# Tuning an antibody against a bacterial PH domain protein

The starting design was an antibody Fv, a pair of heavy and light variable domains, modelled against a PH domain-containing protein from a Microscillaceae bacterium. All structures and binding effects described here were computed rather than measured.

Target sequence: MEKIEFAYVNTFGFQKNENLFVFKLLGQDQEFYIALDNLAAKTWIVKIVQCYREYVNLSFVFDSQFQVINIIE

Starting design: VH: EVQLQESGAELMKPGASVKISCKATGYSVTDHLMEWIKQRPGHSLEWIGEIDVKFGSTYYNEKVKGKVTFTADASSNTAYMQLSSLTSEDSAVYYCARLGTSTAYWGQGTTLTVSS VL: DIELTQSPATLSVTPGDSVSLSCRASQSVLNLLHWYQQKSHESPRLLIKYATELMSGIPSRFSGSGSGTDFTLSINSVETEDFGVYFCQQLVQLPLTFGGGTKLDIK

Predicted starting complex, target first:
């Protein structure tokens, strides 16, 4: 089941041992993930950094394992 | 035009505290993160941390934990960095900055000298 | 923390020479790498964003290349105004980190 969240990014970073980028949304404790071998990973990570640093609000689509499926501006 | 104006040079004794200000013009401090950066003579730039005035959070580099406190006053559009328990290792130029993904704005720097 | 290693530490050149400055990251920073120039007694100036994108007003003799862990700043035909220190910076992960700098000196 996909979840759609309209949110700002709170924290982010790489989890190098698991080939993941990990982040949290503002006001939530849930961790969300991007697999670094995903073809969209670079684009999504740049958007997440922009969201954090520039206060860009994003819409996130997640799968049931809290992995990003899509990011919509 | 975005500008960051820092307070003037400081000469301090070991053990004292100092508060450096950074006044923003051309934008509100509540709309962008404010960074603080240290540069010792002949050394590279060291990121001290950042304040998110909009959401009321701070991030401090672990290397300066317990030494530094960030605050801001939205009504005067000014950010502050307080350094405590000063030592000679704190002698440096301190910058405030707005470090975005597409732009960067820097204050002129505040020279802090800690001398016994 | 992501460590950025710049080389060489110092580069002595004559105006008109072409140079390349290296920045190597301890892990991928994607293209979220900026280059700054700092002249004596001045604040850093952003030259190149996103590893390759020249900032408005920066001369076209400057260029950036690379992605991931290996990045290069190139200056084609150095001019006297280019002397100073050059830093790389990553923005992909906190804490933000800077390279140790490359000092570009006149020979």
């Amino acid at each position: 089941m996909e979840k759609i969240e309209f949110a700002y990014v709170n924290t982010f970073g790489f989890q190098k041992n698991e080939n993941l980028f990990v982040f949290k949304l503002l006001g939530q404790d849930q961790e969300f993930y991007i697999a670094l071998d995903n073809l969209a990973a670079k684009t999504w990570i740049v958007k997440i950094v922009q969201c954090y640093r520039e206060y860009v609000n994003l819409s996130f689509v997640f799968d049931s394992q809290f992995q990003v499926i899509n990011i919509i501006e | 035009e975005v500008q960051l104006q820092e307070s003037g040079a400081e000469l301090m004794k070991p053990g004292a505290s100092v508060k450096i200000s950074c006044k923003a013009t051309g934008y509100s401090v509540t709309d962008h993160l404010m960074e603080w950066i240290k540069q010792r003579p002949g050394h590279s730039l060291e990121w001290i941390g950042e304040i998110d005035v909009k959401f009321g959070s701070t991030y401090y580099n672990e290397k300066v934990k317990g030494k530094v406190t960030f605050t801001a006053d939205a009504s005067s559009n000014t950010a502050y960095m307080q350094l405590s328990s000063l030592t000679s290792e704190d002698s440096a130029v301190y910058y405030c900055a707005r470090l975005g993904t597409s732009t960067a704005y820097w204050g002129q720097g505040t020279t802090l000298t800690v001398s016994s | 923390d992501i460590e950025l290693t710049q080389s060489p530490a110092t580069l002595s050149v004559t105006p008109g020479d072409s140079v390349s400055l290296s920045c190597r990251a301890s892990q991928s920073v994607l293209n979220l790498l900026h280059w700054y120039q700092q002249k004596s007694h001045e604040s850093p100036r952003l030259l190149i964003k996103y590893a390759t994108e020249l900032m408005s007003g920066i001369p076209s003799r400057f260029s950036g290349s690379g992605s991931g862990t290996d990045f290069t700043l190139s200056i084609n035909s150095v001019e006297t105004e280019d002397f100073g220190v050059y830093f790389c910076q990553q923005l992909v992960q906190l804490p933000l980190t800077f390279g140790g700098g490359t000092k570009l000196d006149i020979k």

Residues are numbered sequentially along each chain, not by an antibody scheme, and antibody residues are marked heavy or light.

The antibody sat across a helical stretch of the target. Heavy Glu35 and Glu50 formed salt bridges with target Arg53, CDR-H2 lay against target Tyr55, and CDR-H3 met the helix between Val49 and Glu54. From the light chain, CDR-L1 covered target Lys42, Ile45, Val46 and Val49, while CDR-L3 reached target Phe14 on a nearby strand.

A script chose the mutations. Each variant was built on, and compared with, the best design so far, called the working design.

## 1. Heavy L33T/V53I

Heavy Leu33 in CDR-H1 rested against target Tyr52, Arg53 and Tyr55, while heavy Val53 in CDR-H2 only grazed target Tyr55. Predicted affinity fell with this pair.

The threonine hydrogen-bonded to target Arg53 but left both tyrosines, and the isoleucine stayed peripheral. New polar bonds may not have repaid the lost hydrophobic packing.

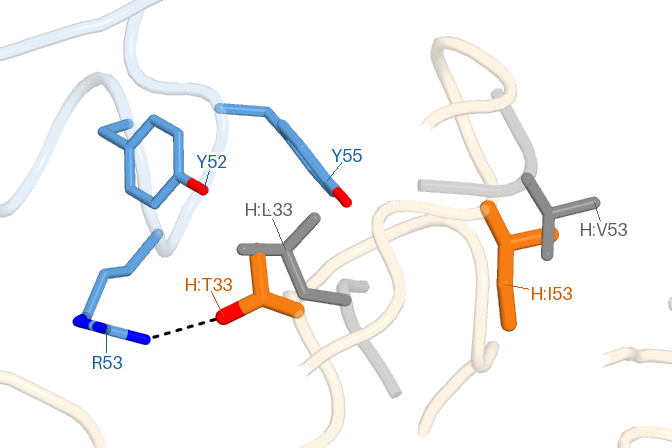
Heavy L33T/V53I beside target Tyr52, Arg53 and Tyr55, with old side chains in gray, new ones in orange and target residues in blue. Each close-up shows one of several predicted models, with close polar atoms joined by dashes; a bond that most other predictions lack is treated as absent in the text.

## 2. Heavy T101R / light L96F

In CDR-H3, heavy Thr101 touched target Val49, Gln50 and Arg53, and its backbone bonded to target Glu54. Light Leu96 in CDR-L3 hardly reached target Arg53. The calculation disfavored the variant.

The phenylalanine found target Phe12 and Tyr52, but the arginine gave up target Val49 and Arg53, and heavy Glu50 lost its salt bridge. Disturbing the surroundings of target Arg53 was a plausible cost.

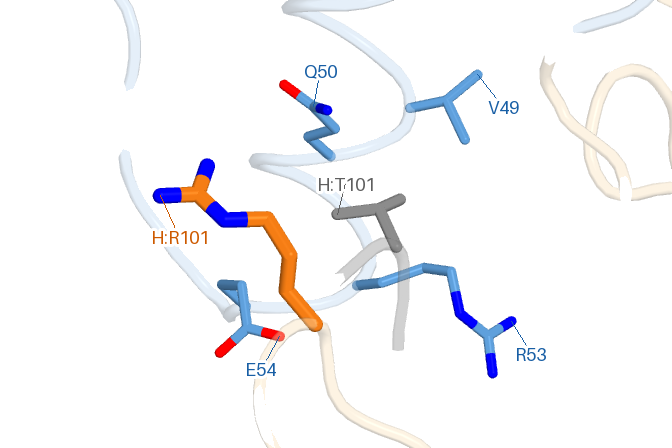
Heavy T101R with target Val49, Gln50, Arg53 and Glu54.

## 3. Heavy F55I / light S28F

Heavy Phe55 in CDR-H2 lay against target Tyr8, Leu26 and Tyr55, and light Ser28 in CDR-L1 brushed target Phe14. Together, the mutations lowered predicted affinity.

The isoleucine kept only target Leu26, and the new phenylalanine gained no real contact. A beta-branched residue may have suited the heavy loop poorly, though either mutation could have been responsible.

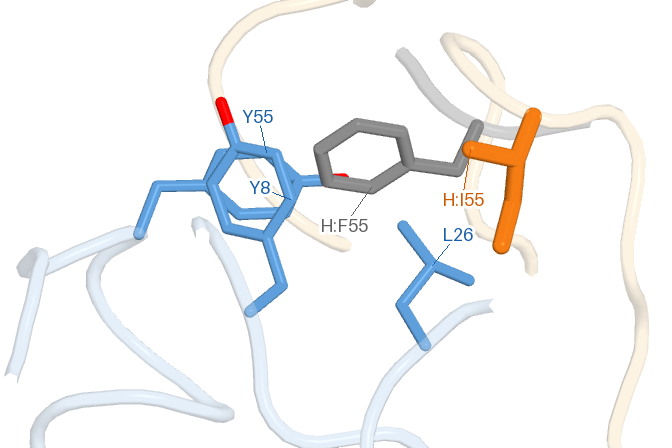
Heavy F55I with target Tyr8, Leu26 and Tyr55.

## 4. Light V92Y

Light Val92 in CDR-L3 leaned on target Phe14. Tyrosine in its place was disfavored by the calculation.

The ring also reached target Phe21 and Ile45, but light Leu94 lost its contact with target Tyr52. Fitting the larger side chain may have displaced the rest of the loop.

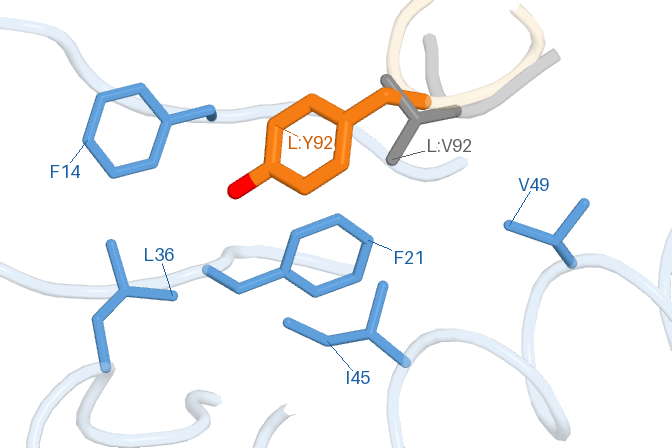
Light V92Y among target Phe14, Phe21, Leu36, Ile45 and Val49.

## 5. Light V92W/Q93I

Next to light Val92 and its contact with target Phe14, light Gln93 touched target Gly13 and hydrogen-bonded to the backbone of target Phe14. With both replaced, predicted affinity fell sharply.

The complex could not be modelled reliably, so the new contacts were unknown. Tryptophan may have been too bulky, and an isoleucine side chain cannot form glutamine's hydrogen bond.

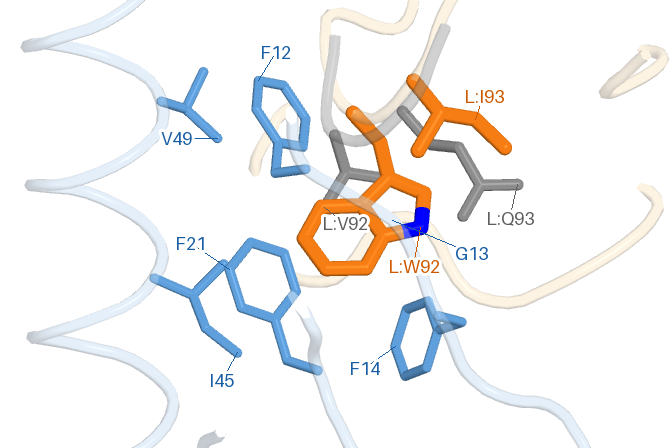
Light V92W/Q93I near target Phe12, Gly13, Phe14 and Ile45.

## 6. Light L91D

Light Leu91 in CDR-L3 made only glancing contact with target Phe12, Val49 and Arg53. The calculation disfavored aspartate here.

The acid formed no salt bridge with target Arg53. Heavy Leu99 and Thr101 lost their backbone bonds to the target, although some packing appeared elsewhere. An unpaired charge near the interface was probably costly.

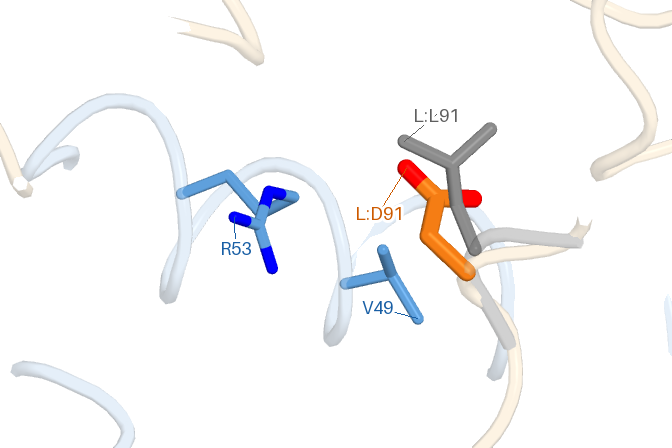
Light L91D with target Val49 and Arg53.

## 7. Heavy K54R

Heavy Lys54 in CDR-H2 lay along target Tyr55. Swapping it for arginine left predicted affinity essentially unchanged, and the lysine stayed.

Arginine preserved both the charge and the contact, which likely explains the tie. Elsewhere, heavy Thr101 gained a hydrogen bond while CDR-L3 shed some packing.

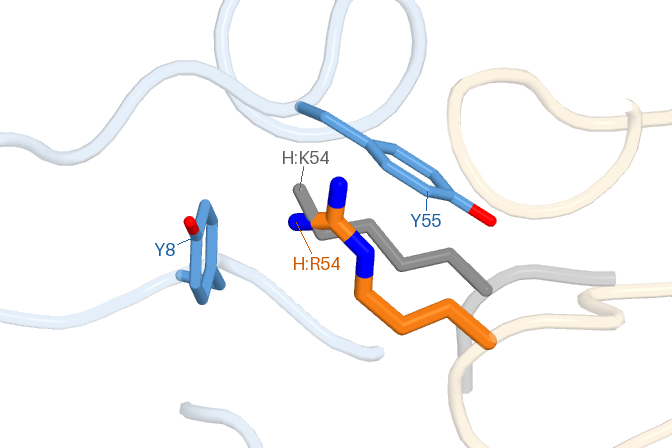
Heavy K54R with target Tyr8 and Tyr55.

## 8. Heavy D52H / light L32S

Heavy Asp52 in CDR-H2 touched and hydrogen-bonded to target Tyr55, and light Leu32 in CDR-L1 covered target Val46 and Val49. The pair was neither favored nor disfavored by the calculation, so the starting sequence remained the working design.

The histidine contacted target Tyr52 and Tyr55, bonding to the former, while the serine made no lasting contact. A gain on one chain may have offset a loss on the other.

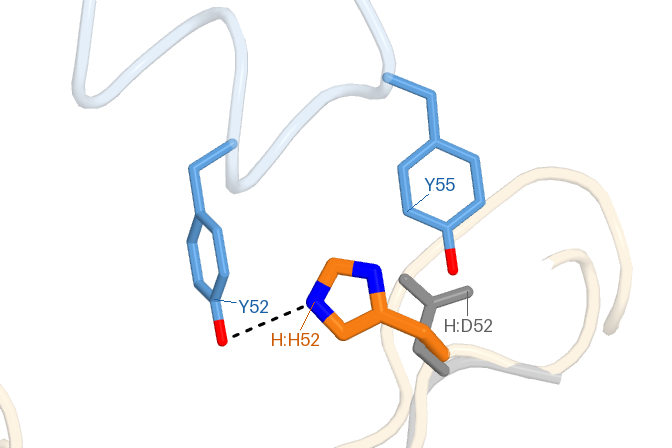
Heavy D52H with target Tyr52 and Tyr55.

## 9. Light L30Y/V92I

Light Leu30 in CDR-L1 sat on target Lys42 and Ile45, and light Val92 on target Phe14. Predicted affinity rose, and this variant became the working design.

Both positions kept their partners, with the tyrosine adding target Phe14 and the isoleucine adding target Ile45. Heavy Tyr59 and Thr101 also gained hydrogen bonds. Fuller coverage of the hydrophobic patch probably helped, although neither mutation was tested alone.

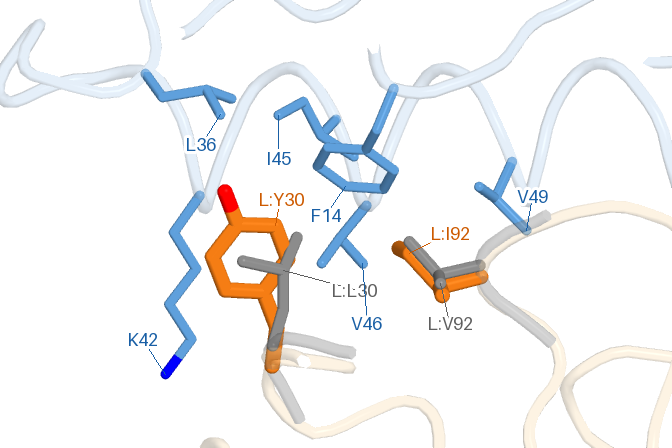
Light L30Y/V92I near target Phe14, Lys42, Ile45 and Val46.

## 10. Heavy D52V/T101R

Heavy Asp52 still bonded to target Tyr55, while heavy Thr101 touched target Gln50 and Arg53 and bonded to target Glu54. Predicted affinity held about level, and the pair was not kept.

The valine stayed against target Tyr55 without a hydrogen bond, and the arginine lay along target Gln50 and Glu54. Other hydrogen bonds disappeared too, so the contacts did not readily explain the tie.

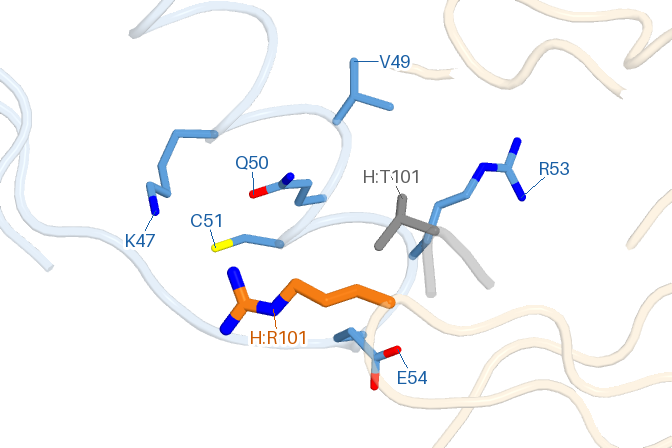
Heavy T101R near target Val49, Gln50, Arg53 and Glu54.

## 11. Light L32R

Light Leu32, resting on target Val46 and Val49, was changed to arginine. The calculation strongly disfavored it.

No dependable binding arrangement emerged. Serine had been tolerated here in a pair, so the likely trouble was forcing a long, charged side chain against the valines, beyond simply losing the leucine.

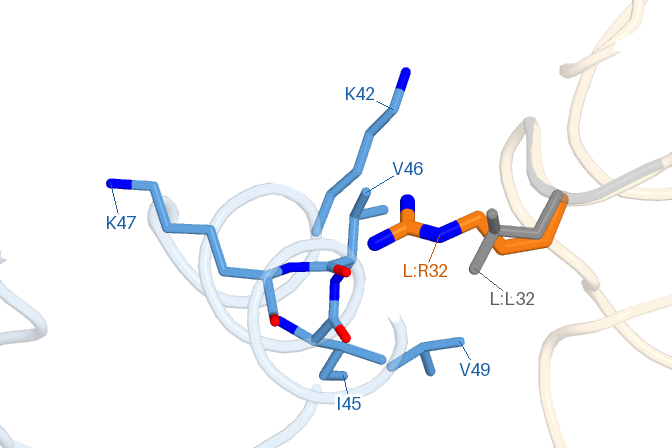
Light L32R, laid onto the working design's pose, near target Ile45, Val46 and Val49.

## 12. Heavy L99I / light N31S

Heavy Leu99 in CDR-H3 bonded to target Arg53 through its own backbone, and light Asn31 in CDR-L1 skimmed target Val46. There was no clear shift in predicted affinity, and the working design stood.

The isoleucine kept the backbone bond and the serine remained marginal. Despite some contact losses elsewhere, both positions seemed to accept conservative changes.

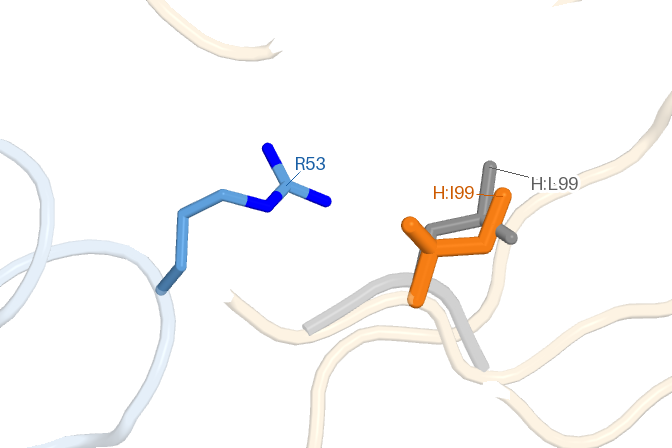
Heavy L99I with target Arg53.

## 13. Heavy F55G

Heavy Phe55 now contacted target Tyr8 and Leu26, and glycine removed its side chain entirely. The calculation favored the mutation, which was carried forward.

The glycine scarcely met the target, while heavy Ser102 gained a backbone hydrogen bond to target Glu54. Contacts alone explained little here. Glycine allows backbone angles that other residues resist, so it may have relaxed the CDR-H2 turn.

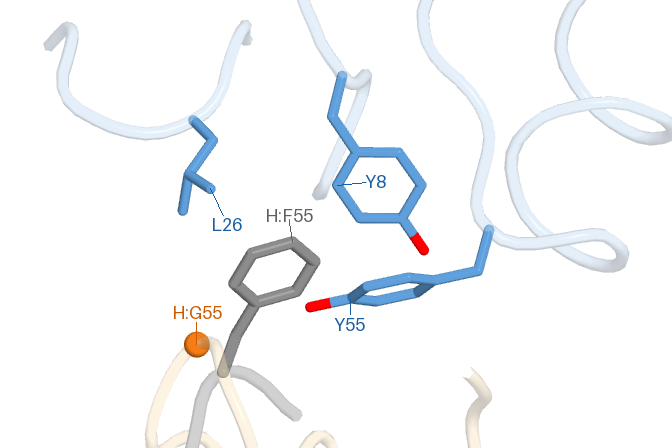
Heavy F55G with target Tyr8, Leu26 and Tyr55.

## 14. Heavy D52N/G100S

Heavy Asp52 held its hydrogen bond to target Tyr55, and heavy Gly100 in CDR-H3 sat at the fringe of target Arg53 and Glu54. With this pair predicted affinity rose, and both mutations joined the working design.

The asparagine bonded to target Tyr8 as well as Tyr55. Heavy Val53 added a backbone bond to target Tyr55, and heavy Lys54 reached target Tyr8, though heavy Thr101 lost some contacts. A neutral amide, able to donate and accept hydrogen bonds, may suit these tyrosines better than an acid. The serine stayed peripheral, but could have contributed by shaping its loop.

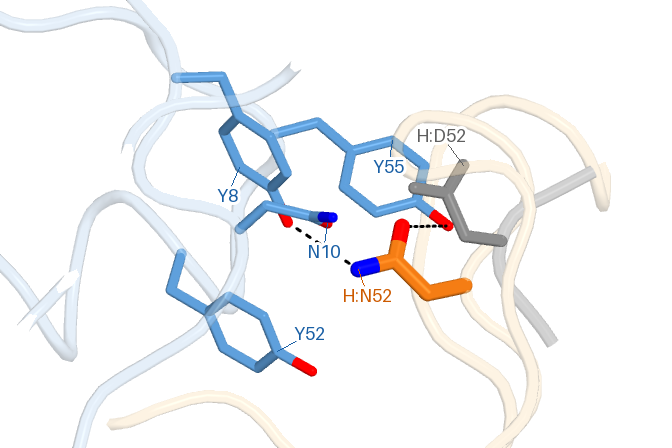
Heavy D52N with target Tyr8, Asn10, Tyr52 and Tyr55.

## 15. Heavy G55L / light I92M

Heavy Gly55 lay just within reach of target Tyr8, Asn10 and Leu26, and light Ile92 nestled against target Phe14 and Ile45. The variant was disfavored by the calculation.

The leucine pressed on target Tyr8 and Leu26, and the methionine added target Phe21. However, heavy Asn52, Val53 and Lys54 lost their newly gained contacts, suggesting that bulk at heavy position 55 interfered with its neighbors. The methionine may also have carried a cost.

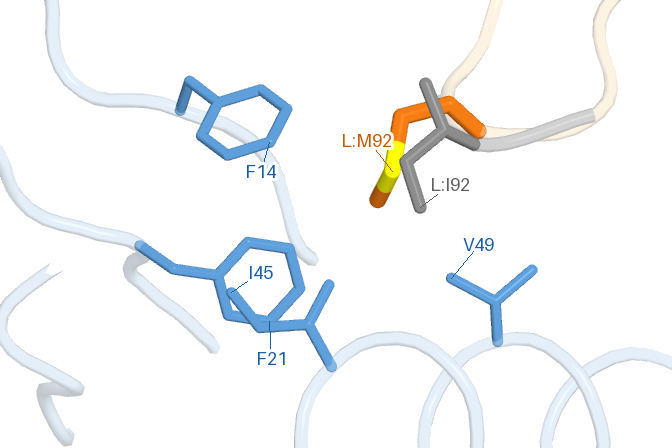
Light I92M with target Phe14, Phe21, Ile45 and Val49.

## 16. Heavy N52V/L99Y

Heavy Asn52 bonded to target Tyr8 and Tyr55, and the backbone of heavy Leu99 to target Arg53. Predicted affinity fell when both were replaced.

All those bonds vanished. The valine settled against target Tyr52, and the new tyrosine only grazed the helix. Lost polar contacts in either loop could account for the decline.

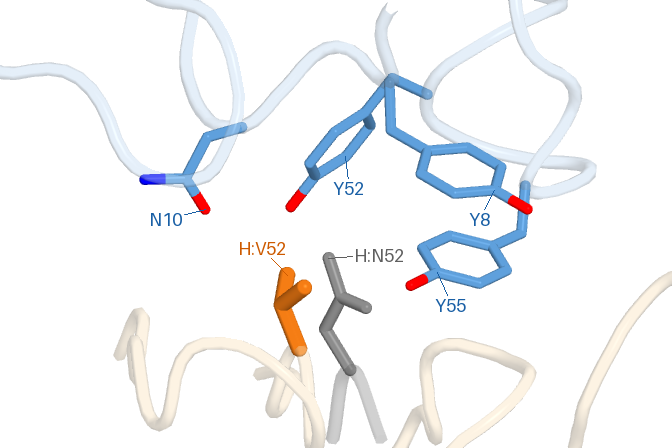
Heavy N52V with target Tyr8, Asn10, Tyr52 and Tyr55.

## The final design and what this target wants

Variant 14 was the best overall, carrying heavy D52N/F55G/G100S and light L30Y/V92I. The calculation strongly favored it over the start, and its interface was modelled with confidence.

Final design: VH: EVQLQESGAELMKPGASVKISCKATGYSVTDHLMEWIKQRPGHSLEWIGEINVKGGSTYYNEKVKGKVTFTADASSNTAYMQLSSLTSEDSAVYYCARLSTSTAYWGQGTTLTVSS VL: DIELTQSPATLSVTPGDSVSLSCRASQSVYNLLHWYQQKSHESPRLLIKYATELMSGIPSRFSGSGSGTDFTLSINSVETEDFGVYFCQQLIQLPLTFGGGTKLDIK

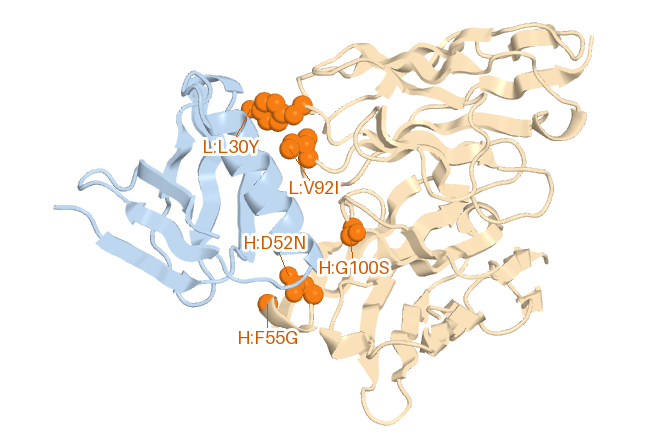
The final complex, with the target in pale blue, the antibody in pale orange and side chains that differ from the start as orange spheres.

On the heavy chain, the predictions favor a design that surrounds target Arg53 and its neighboring tyrosines: acids at heavy 35 and 50, leucine at heavy 33, a backbone hydrogen bond from heavy 99 and threonine at heavy 101. Near target Tyr8 and Tyr55, they favor glycine at heavy 55 and, on evidence from paired mutations, a neutral amide at heavy 52.

On the light chain, they favor fitted hydrophobic coverage of target Phe14, Ile45, Val46 and Val49, with leucine at light 32 and the combination of tyrosine at light 30 and isoleucine at light 92.

The predictions argue most directly against arginine at light 32, aspartate at light 91 and tyrosine at light 92. Paired mutations also caution against tryptophan or methionine at light 92 and branched hydrophobic residues at heavy 55. Extra contact from a larger side chain was often disfavored when neighboring residues lost theirs.